# Interface substitutions in a nanobody against a Butyrivibrio peptidase

The target was the Peptidase S24/S26A/S26B/S26C domain-containing protein from Butyrivibrio: MMEQPGNRDEMIHTDAWMPIYLEGLKEGKKVKLTPFGFSMYPILVGGRDSLILNKIDRKLKRGDICLYRRDTGIYVTHSVHHVDKTGIYLLGESQTGIEGPLSMDHMLAYAEGFIRKGKLYSCSNSLYRFFHEIWMILRPVRPVLIKAYRKVMKY

The starting nanobody, numbered sequentially and not by an antibody scheme, was: DVQLVESGGGLVQPGGSLRLSCAASGFTFSIEYMGWFRQAPGKEREFIGAIRLSSGNTYYAVSEKGRFTISRDNSKNTLYLQMNSLRPEDTAVYYCAAPGFDPNSGRFWGDRFFWGQGTLVTVSS

Co-folded model of the target and the binder:
Amino acid sequence: MMEQPGNRDEMIHTDAWMPIYLEGLKEGKKVKLTPFGFSMYPILVGGRDSLILNKIDRKLKRGDICLYRRDTGIYVTHSVHHVDKTGIYLLGESQTGIEGPLSMDHMLAYAEGFIRKGKLYSCSNSLYRFFHEIWMILRPVRPVLIKAYRKVMKY
Amino acid sequence: DVQLVESGGGLVQPGGSLRLSCAASGFTFSIEYMGWFRQAPGKEREFIGAIRLSSGNTYYAVSEKGRFTISRDNSKNTLYLQMNSLRPEDTAVYYCAAPGFDPNSGRFWGDRFFWGQGTLVTVSS
């Protein structure tokens, strides 16, 4: 029961604390969260890798990873595809479909960094942003690339 | 590390009241929020509510309305859960929990929690 409780119930309960984490973000605290599911695959593997979230203190732009709330009440982390006059458009790393427009009142936080395979990376790192941009450009062929990647990595 | 110890559970009749306590000890500067969860037999652990220790502001699960009250006594490092109008469906193990917080980096560990051992509440005639 110490650093990371070893059962699925503990991961489910992270969402229950989300309103508290959002209050902390407003006060300048940061939140390390481990996303669950495949929406950030292969950049982040759900259950293994984590995001370091900060309050939205600047304009969102293409390539930012954001935490937001859908109208259904579900909390989601996806990348900003683009922002225009109608709103913010988002894309999960394993998806080809673009979600949006969403207004700013759905947007809760953005990632300043992430922990992948135990190593901390800055989301402002130029090499990361370069490869992330390539991945976003390859959006239409992501299903083929992910299938090949899973076959090679056996995951 | 922070240690959390719940107490005050027991057998109570429907319609009754019970107050649970959670004593925090150890490196309590590593926590900023504390909360209550419960787990009924065969069900997933359910969030009840939380309090921010510095402000006293409380937060309740949407499904919990009006029957449960969370409070604290910072001089004793103690969190309370007052439960009123108890029903057999409230039978569960009640847990105190706190998300980890690193004051040096200003960062919550959003999926790392300190948990108490739990205290059993049985509501039965």

Every structure and binding effect described here was predicted by computation, not measured.

## CDR3 against the target's helix and strand

The first variant, Asp111Pro in CDR3, was computed to be unfavorable. The aspartate had only grazed target Lys32, yet with proline the complex could not be modelled with confidence. Proline restricts the backbone and removes an amide hydrogen, so it may have disturbed the shape of the loop.

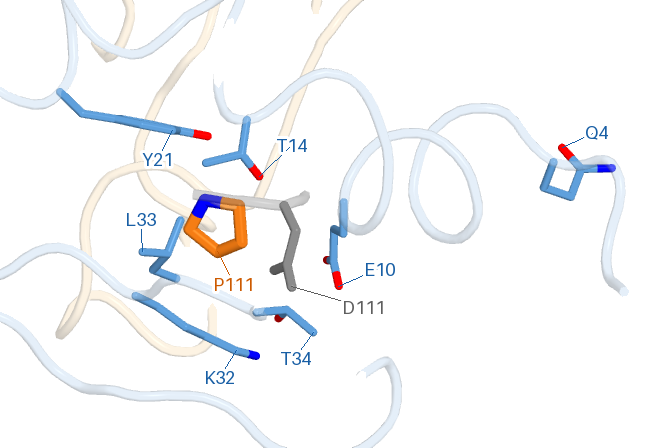
Asp111Pro, with the old side chain in gray, the new one in orange, and target Gln4, Glu10, Thr14, Tyr21, Lys32, Leu33 and Thr34 in blue. Here and below, any dashes link polar atoms that lie close in one sampled model; some don't hold up in repeat predictions, and the text doesn't count them.

Asn57Thr, Gly106Gln and Phe113His together improved predicted binding and were carried forward. His113 kept the phenylalanine's contact with target Trp17 and added a hydrogen bond to target Tyr21, as a polar ring can. Thr57 in CDR2, like the asparagine, made no stable contact, while Gln106 lost the glycine's backbone hydrogen bond to target Lys30 and only brushed target Leu120. The nanobody shifted, bringing its Phe108 against target Leu120 and its Trp109 against target Gly24. No single substitution could be credited.

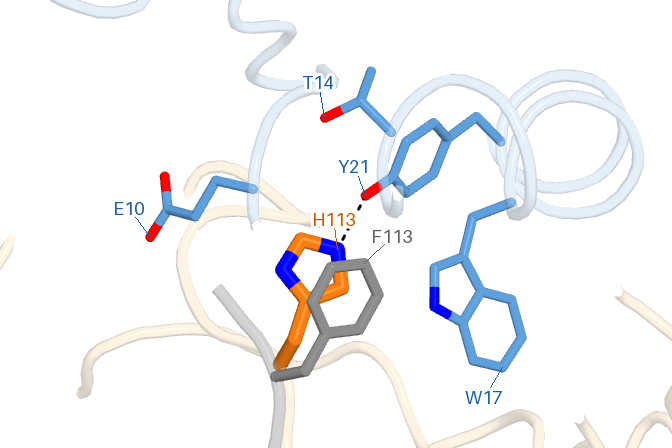
Phe113His with target Glu10, Thr14, Trp17 and Tyr21.

On this background, Phe108Arg weakened predicted binding. The phenylalanine had rested against target Ile52 and Leu120, whereas the arginine variant had no reliable placement. A charged group was probably a poor match for these hydrophobic strand residues.

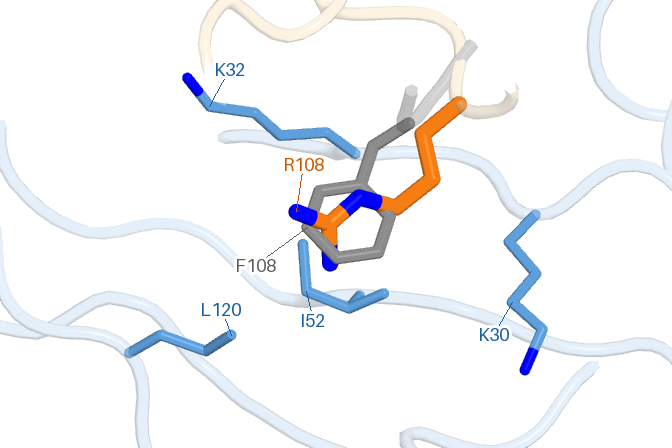
Phe108Arg with target Lys30, Lys32, Ile52 and Leu120.

The pair Ala98Trp and Pro99Tyr reduced predicted binding. Ala98 had lain at the edge of target Trp17 and Pro99 directly against it, but the new complex was too uncertain to assign contacts. Two large rings may have crowded the target helix, or the loop may have needed the proline's rigidity.

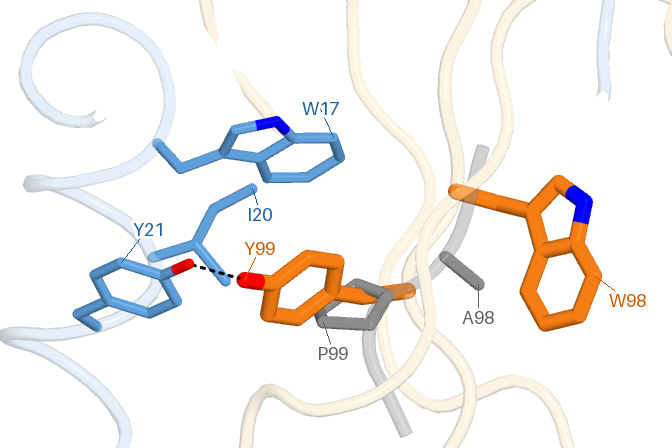
Pro99Tyr and Ala98Trp with target Trp17, Ile20 and Tyr21.

Gly110Ala made predicted binding much stronger and gave the best design so far. The glycine had made only glancing contact with target Tyr21 and Lys32. Alanine nestled against target Tyr21 and Leu33, and its backbone hydrogen-bonded to target Thr14 and the backbone of target Lys32. The nanobody moved again: its Pro99 met target Tyr21, its Phe101 met target Lys29, and its Gln106 paired with the backbone of target Lys30, although its Glu32 lost a salt bridge to target Lys29. The gain may have owed more to this reseating along the strand than to the methyl group's own contacts.

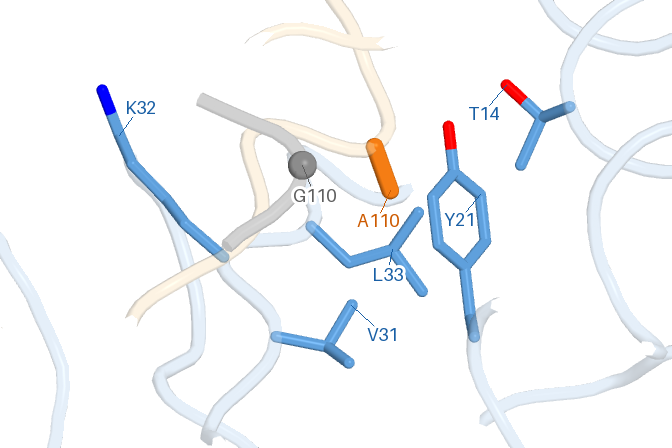
Gly110Ala with target Thr14, Tyr21, Val31, Lys32 and Leu33.

Phe101Trp combined with Trp109Asp was computed to be favorable, and both were kept. Trp101 lay against target Lys29 as the phenylalanine had, while Asp109 replaced the tryptophan's packing against target Lys32 with a salt bridge. Elsewhere, binder Tyr33 gained a hydrogen bond to target Glu27, and binder Gln106 lost its backbone pairing. Charge complementarity was a plausible reason for the gain, though the substitutions were not separated.

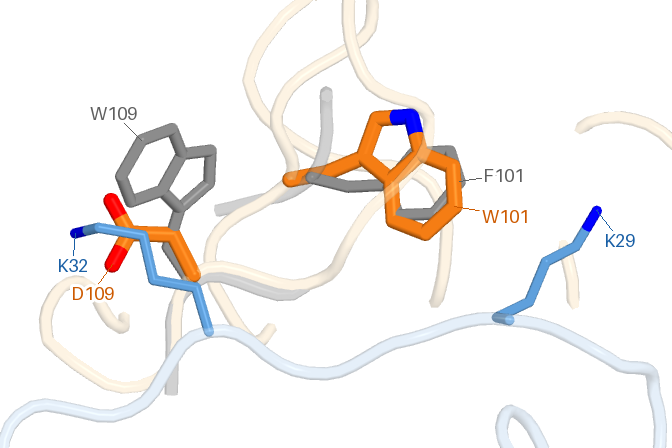
Trp109Asp and Phe101Trp with target Lys29 and Lys32.

## The helix face and the neighboring strand edge

A variant carrying Tyr33Lys, Thr57Asn and Ala98Leu had weaker predicted binding than the best design so far. In CDR1, Lys33 formed a salt bridge with target Glu27 in place of the tyrosine's hydrogen bond, but gave up contact with target Ile20. Asn57 lost the threonine's faint contact with target Glu27, and Leu98, like alanine, scarcely reached target Trp17. Binder Tyr59 also lost its hydrogen bond to target Glu27, leaving several possible causes.

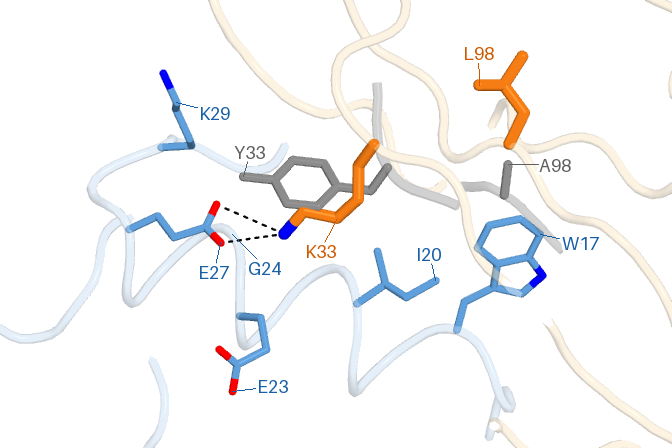
Tyr33Lys and Ala98Leu with target Trp17, Ile20, Glu23, Gly24, Glu27 and Lys29.

Ala98Leu alone also reduced predicted binding. The larger side chain engaged target Trp17 no better, and binder Phe37 and Pro99 both lost contact with target Ile20. Bulk here seemed to unsettle nearby packing, which could have contributed to both earlier results involving this position.

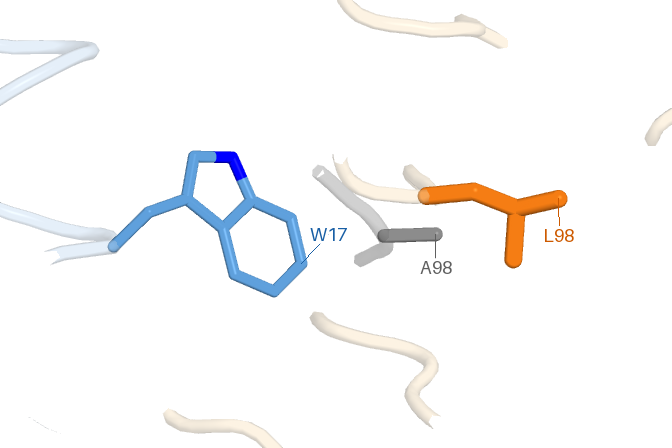
Ala98Leu with target Trp17.

Ala97Leu with Asp109Tyr was computed to be unfavorable. Leu97 made fuller contact with target Trp17 than alanine had, but Tyr109 merely leaned on target Lys32, where aspartate had formed a salt bridge. The nanobody shifted, and its framework residues Phe37 and Phe47 parted from target Ile20 and Pro19, respectively. Either the lost charge pair or the displacement could have outweighed the added packing.

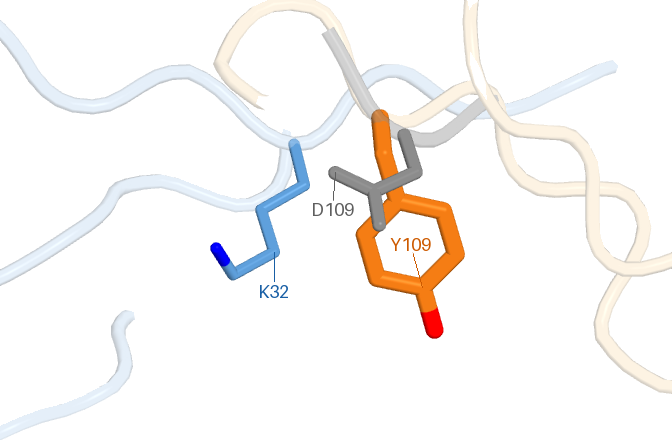
Asp109Tyr with target Lys32.

The reversion Ala110Gly left predicted binding essentially unchanged, and alanine was retained. Glycine lost the contacts with target Tyr21 and Leu33 but preserved the backbone hydrogen bond to target Lys32. The methyl group thus appeared dispensable in this background, perhaps because binder Asp109 now helped to hold the loop against the strand.

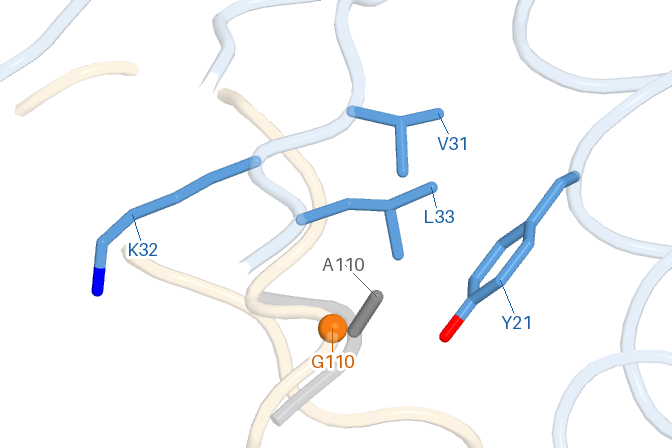
Ala110Gly with target Tyr21, Val31, Lys32 and Leu33.

Arg52Asn in CDR2 was computed to be about neutral and was not adopted. Arginine had formed a salt bridge with target Glu27 while sitting near the positive charge of target Lys29. Asparagine hydrogen-bonded to the same glutamate, so relief from repulsion may have offset the weaker attraction.

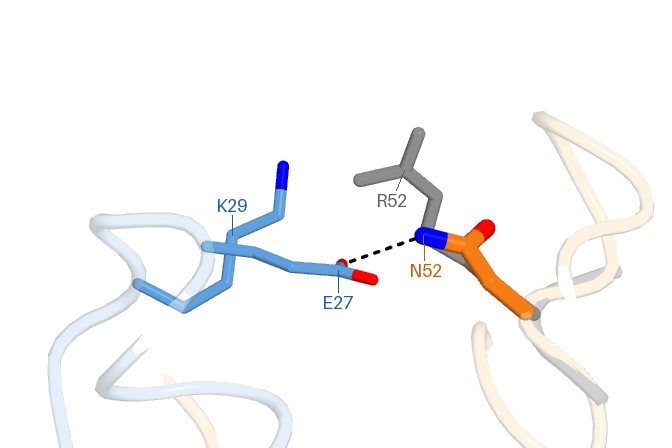
Arg52Asn with target Glu27 and Lys29.

With Tyr59Asn and Gln106Leu, predicted binding was reduced. Tyr59 in CDR2 had lain across target Glu23 and Glu27 and hydrogen-bonded to the latter, whereas the shorter asparagine offered only a hydrogen bond to target Glu23. Leu106 restored backbone pairing with target Lys30, which the glutamine had only skimmed. Losing the ring's coverage of the helix was a plausible cost, although it was not tested alone.

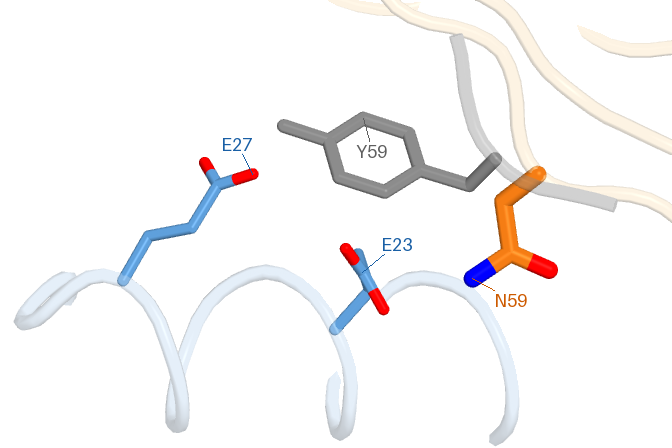
Tyr59Asn with target Glu23 and Glu27.

Pro99Gly weakened predicted binding. Proline had fitted against target Trp17, Ile20 and Tyr21, the hydrophobic face of the helix, while glycine made only marginal contact with the two aromatic residues. The nanobody shifted, losing framework contacts with target Pro19 and Ile20. The proline probably supplied both a compact nonpolar surface and stiffness at the base of CDR3.

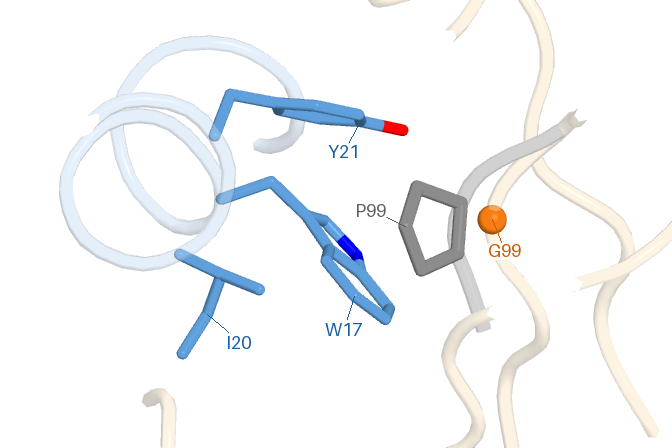
Pro99Gly with target Trp17, Ile20 and Tyr21.

## The end of the helix and the adjoining sheet

Tyr33Arg improved predicted binding and was carried forward. Arginine preserved the contact with target Ile20 and turned the hydrogen bond to target Glu27 into a salt bridge. It also approached the like charge of target Lys29, but binder Glu32 gained a salt bridge to that lysine, possibly compensating. Arginine appeared to combine packing with charge pairing, whereas the earlier lysine had offered only the latter, though accompanying substitutions clouded that comparison.

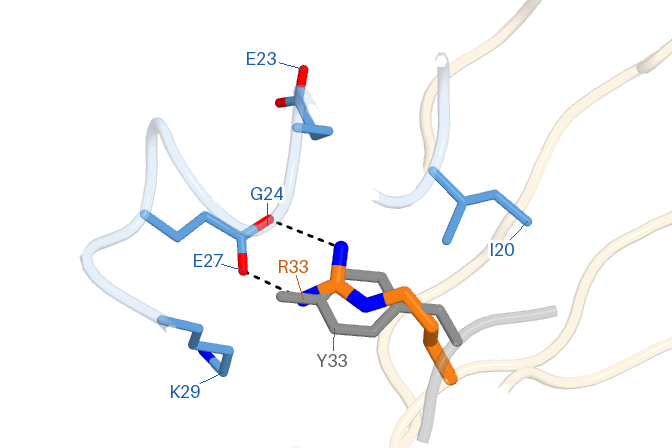
Tyr33Arg with target Ile20, Glu23, Gly24, Glu27 and Lys29.

After Arg107Ile in CDR3, predicted binding was about the same, and arginine stayed. Isoleucine kept the contacts with target Lys30 and Ile52 and added target Val31 and Lys32. The contacts did not explain why this broader packing brought no gain.

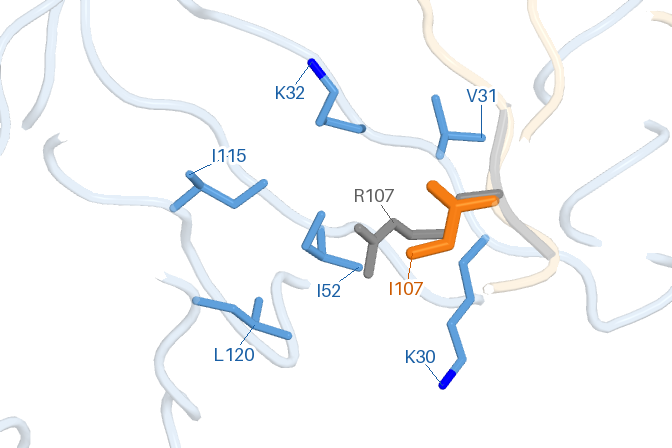
Arg107Ile with target Lys30, Val31, Lys32, Ile52, Ile115 and Leu120.

## The interface as a whole

The best design overall carried Tyr33Arg, Asn57Thr, Phe101Trp, Gly106Gln, Trp109Asp, Gly110Ala and Phe113His. Its interface was modelled with confidence, and its predicted binding was much stronger than that of the starting nanobody.

Its sequence was: DVQLVESGGGLVQPGGSLRLSCAASGFTFSIERMGWFRQAPGKEREFIGAIRLSSGTTYYAVSEKGRFTISRDNSKNTLYLQMNSLRPEDTAVYYCAAPGWDPNSQRFDADRHFWGQGTLVTVSS

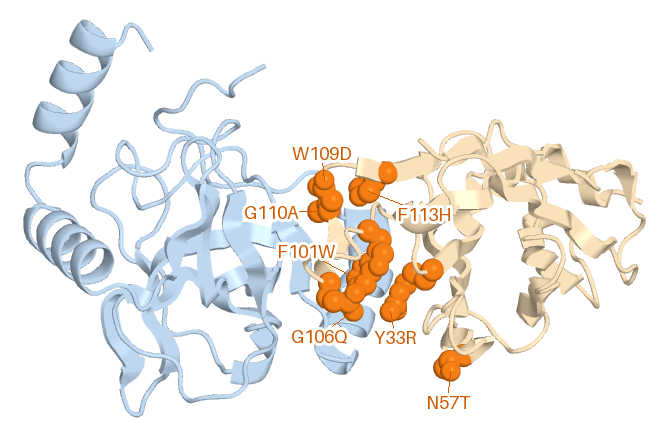
The final complex, with the target in pale blue, the binder in pale orange and the side chains that differ from the start as orange spheres.

On the target's helical surface, the predictions favored nonpolar cover for Trp17, Ile20 and Tyr21, supplied by binder Phe37, Phe47 and a compact, rigid Pro99. Toward the acidic end of the helix, they favored binder Arg33 opposite target Glu27, while binder position 52 accepted either arginine or asparagine. An aromatic Tyr59 and a hydrogen-bonding His113 in the binder were supported only by combined substitutions.

Along the strand, the predictions favored a CDR3 backbone paired with target Lys30 and Lys32, with a hydrophobic ring at binder position 108, probably an acid at 109, and a small residue at 110, where alanine was much better than glycine in one background and equivalent in another. They argued against giving the binder bulk at 98, glycine at 99, arginine at 108 or proline at 111.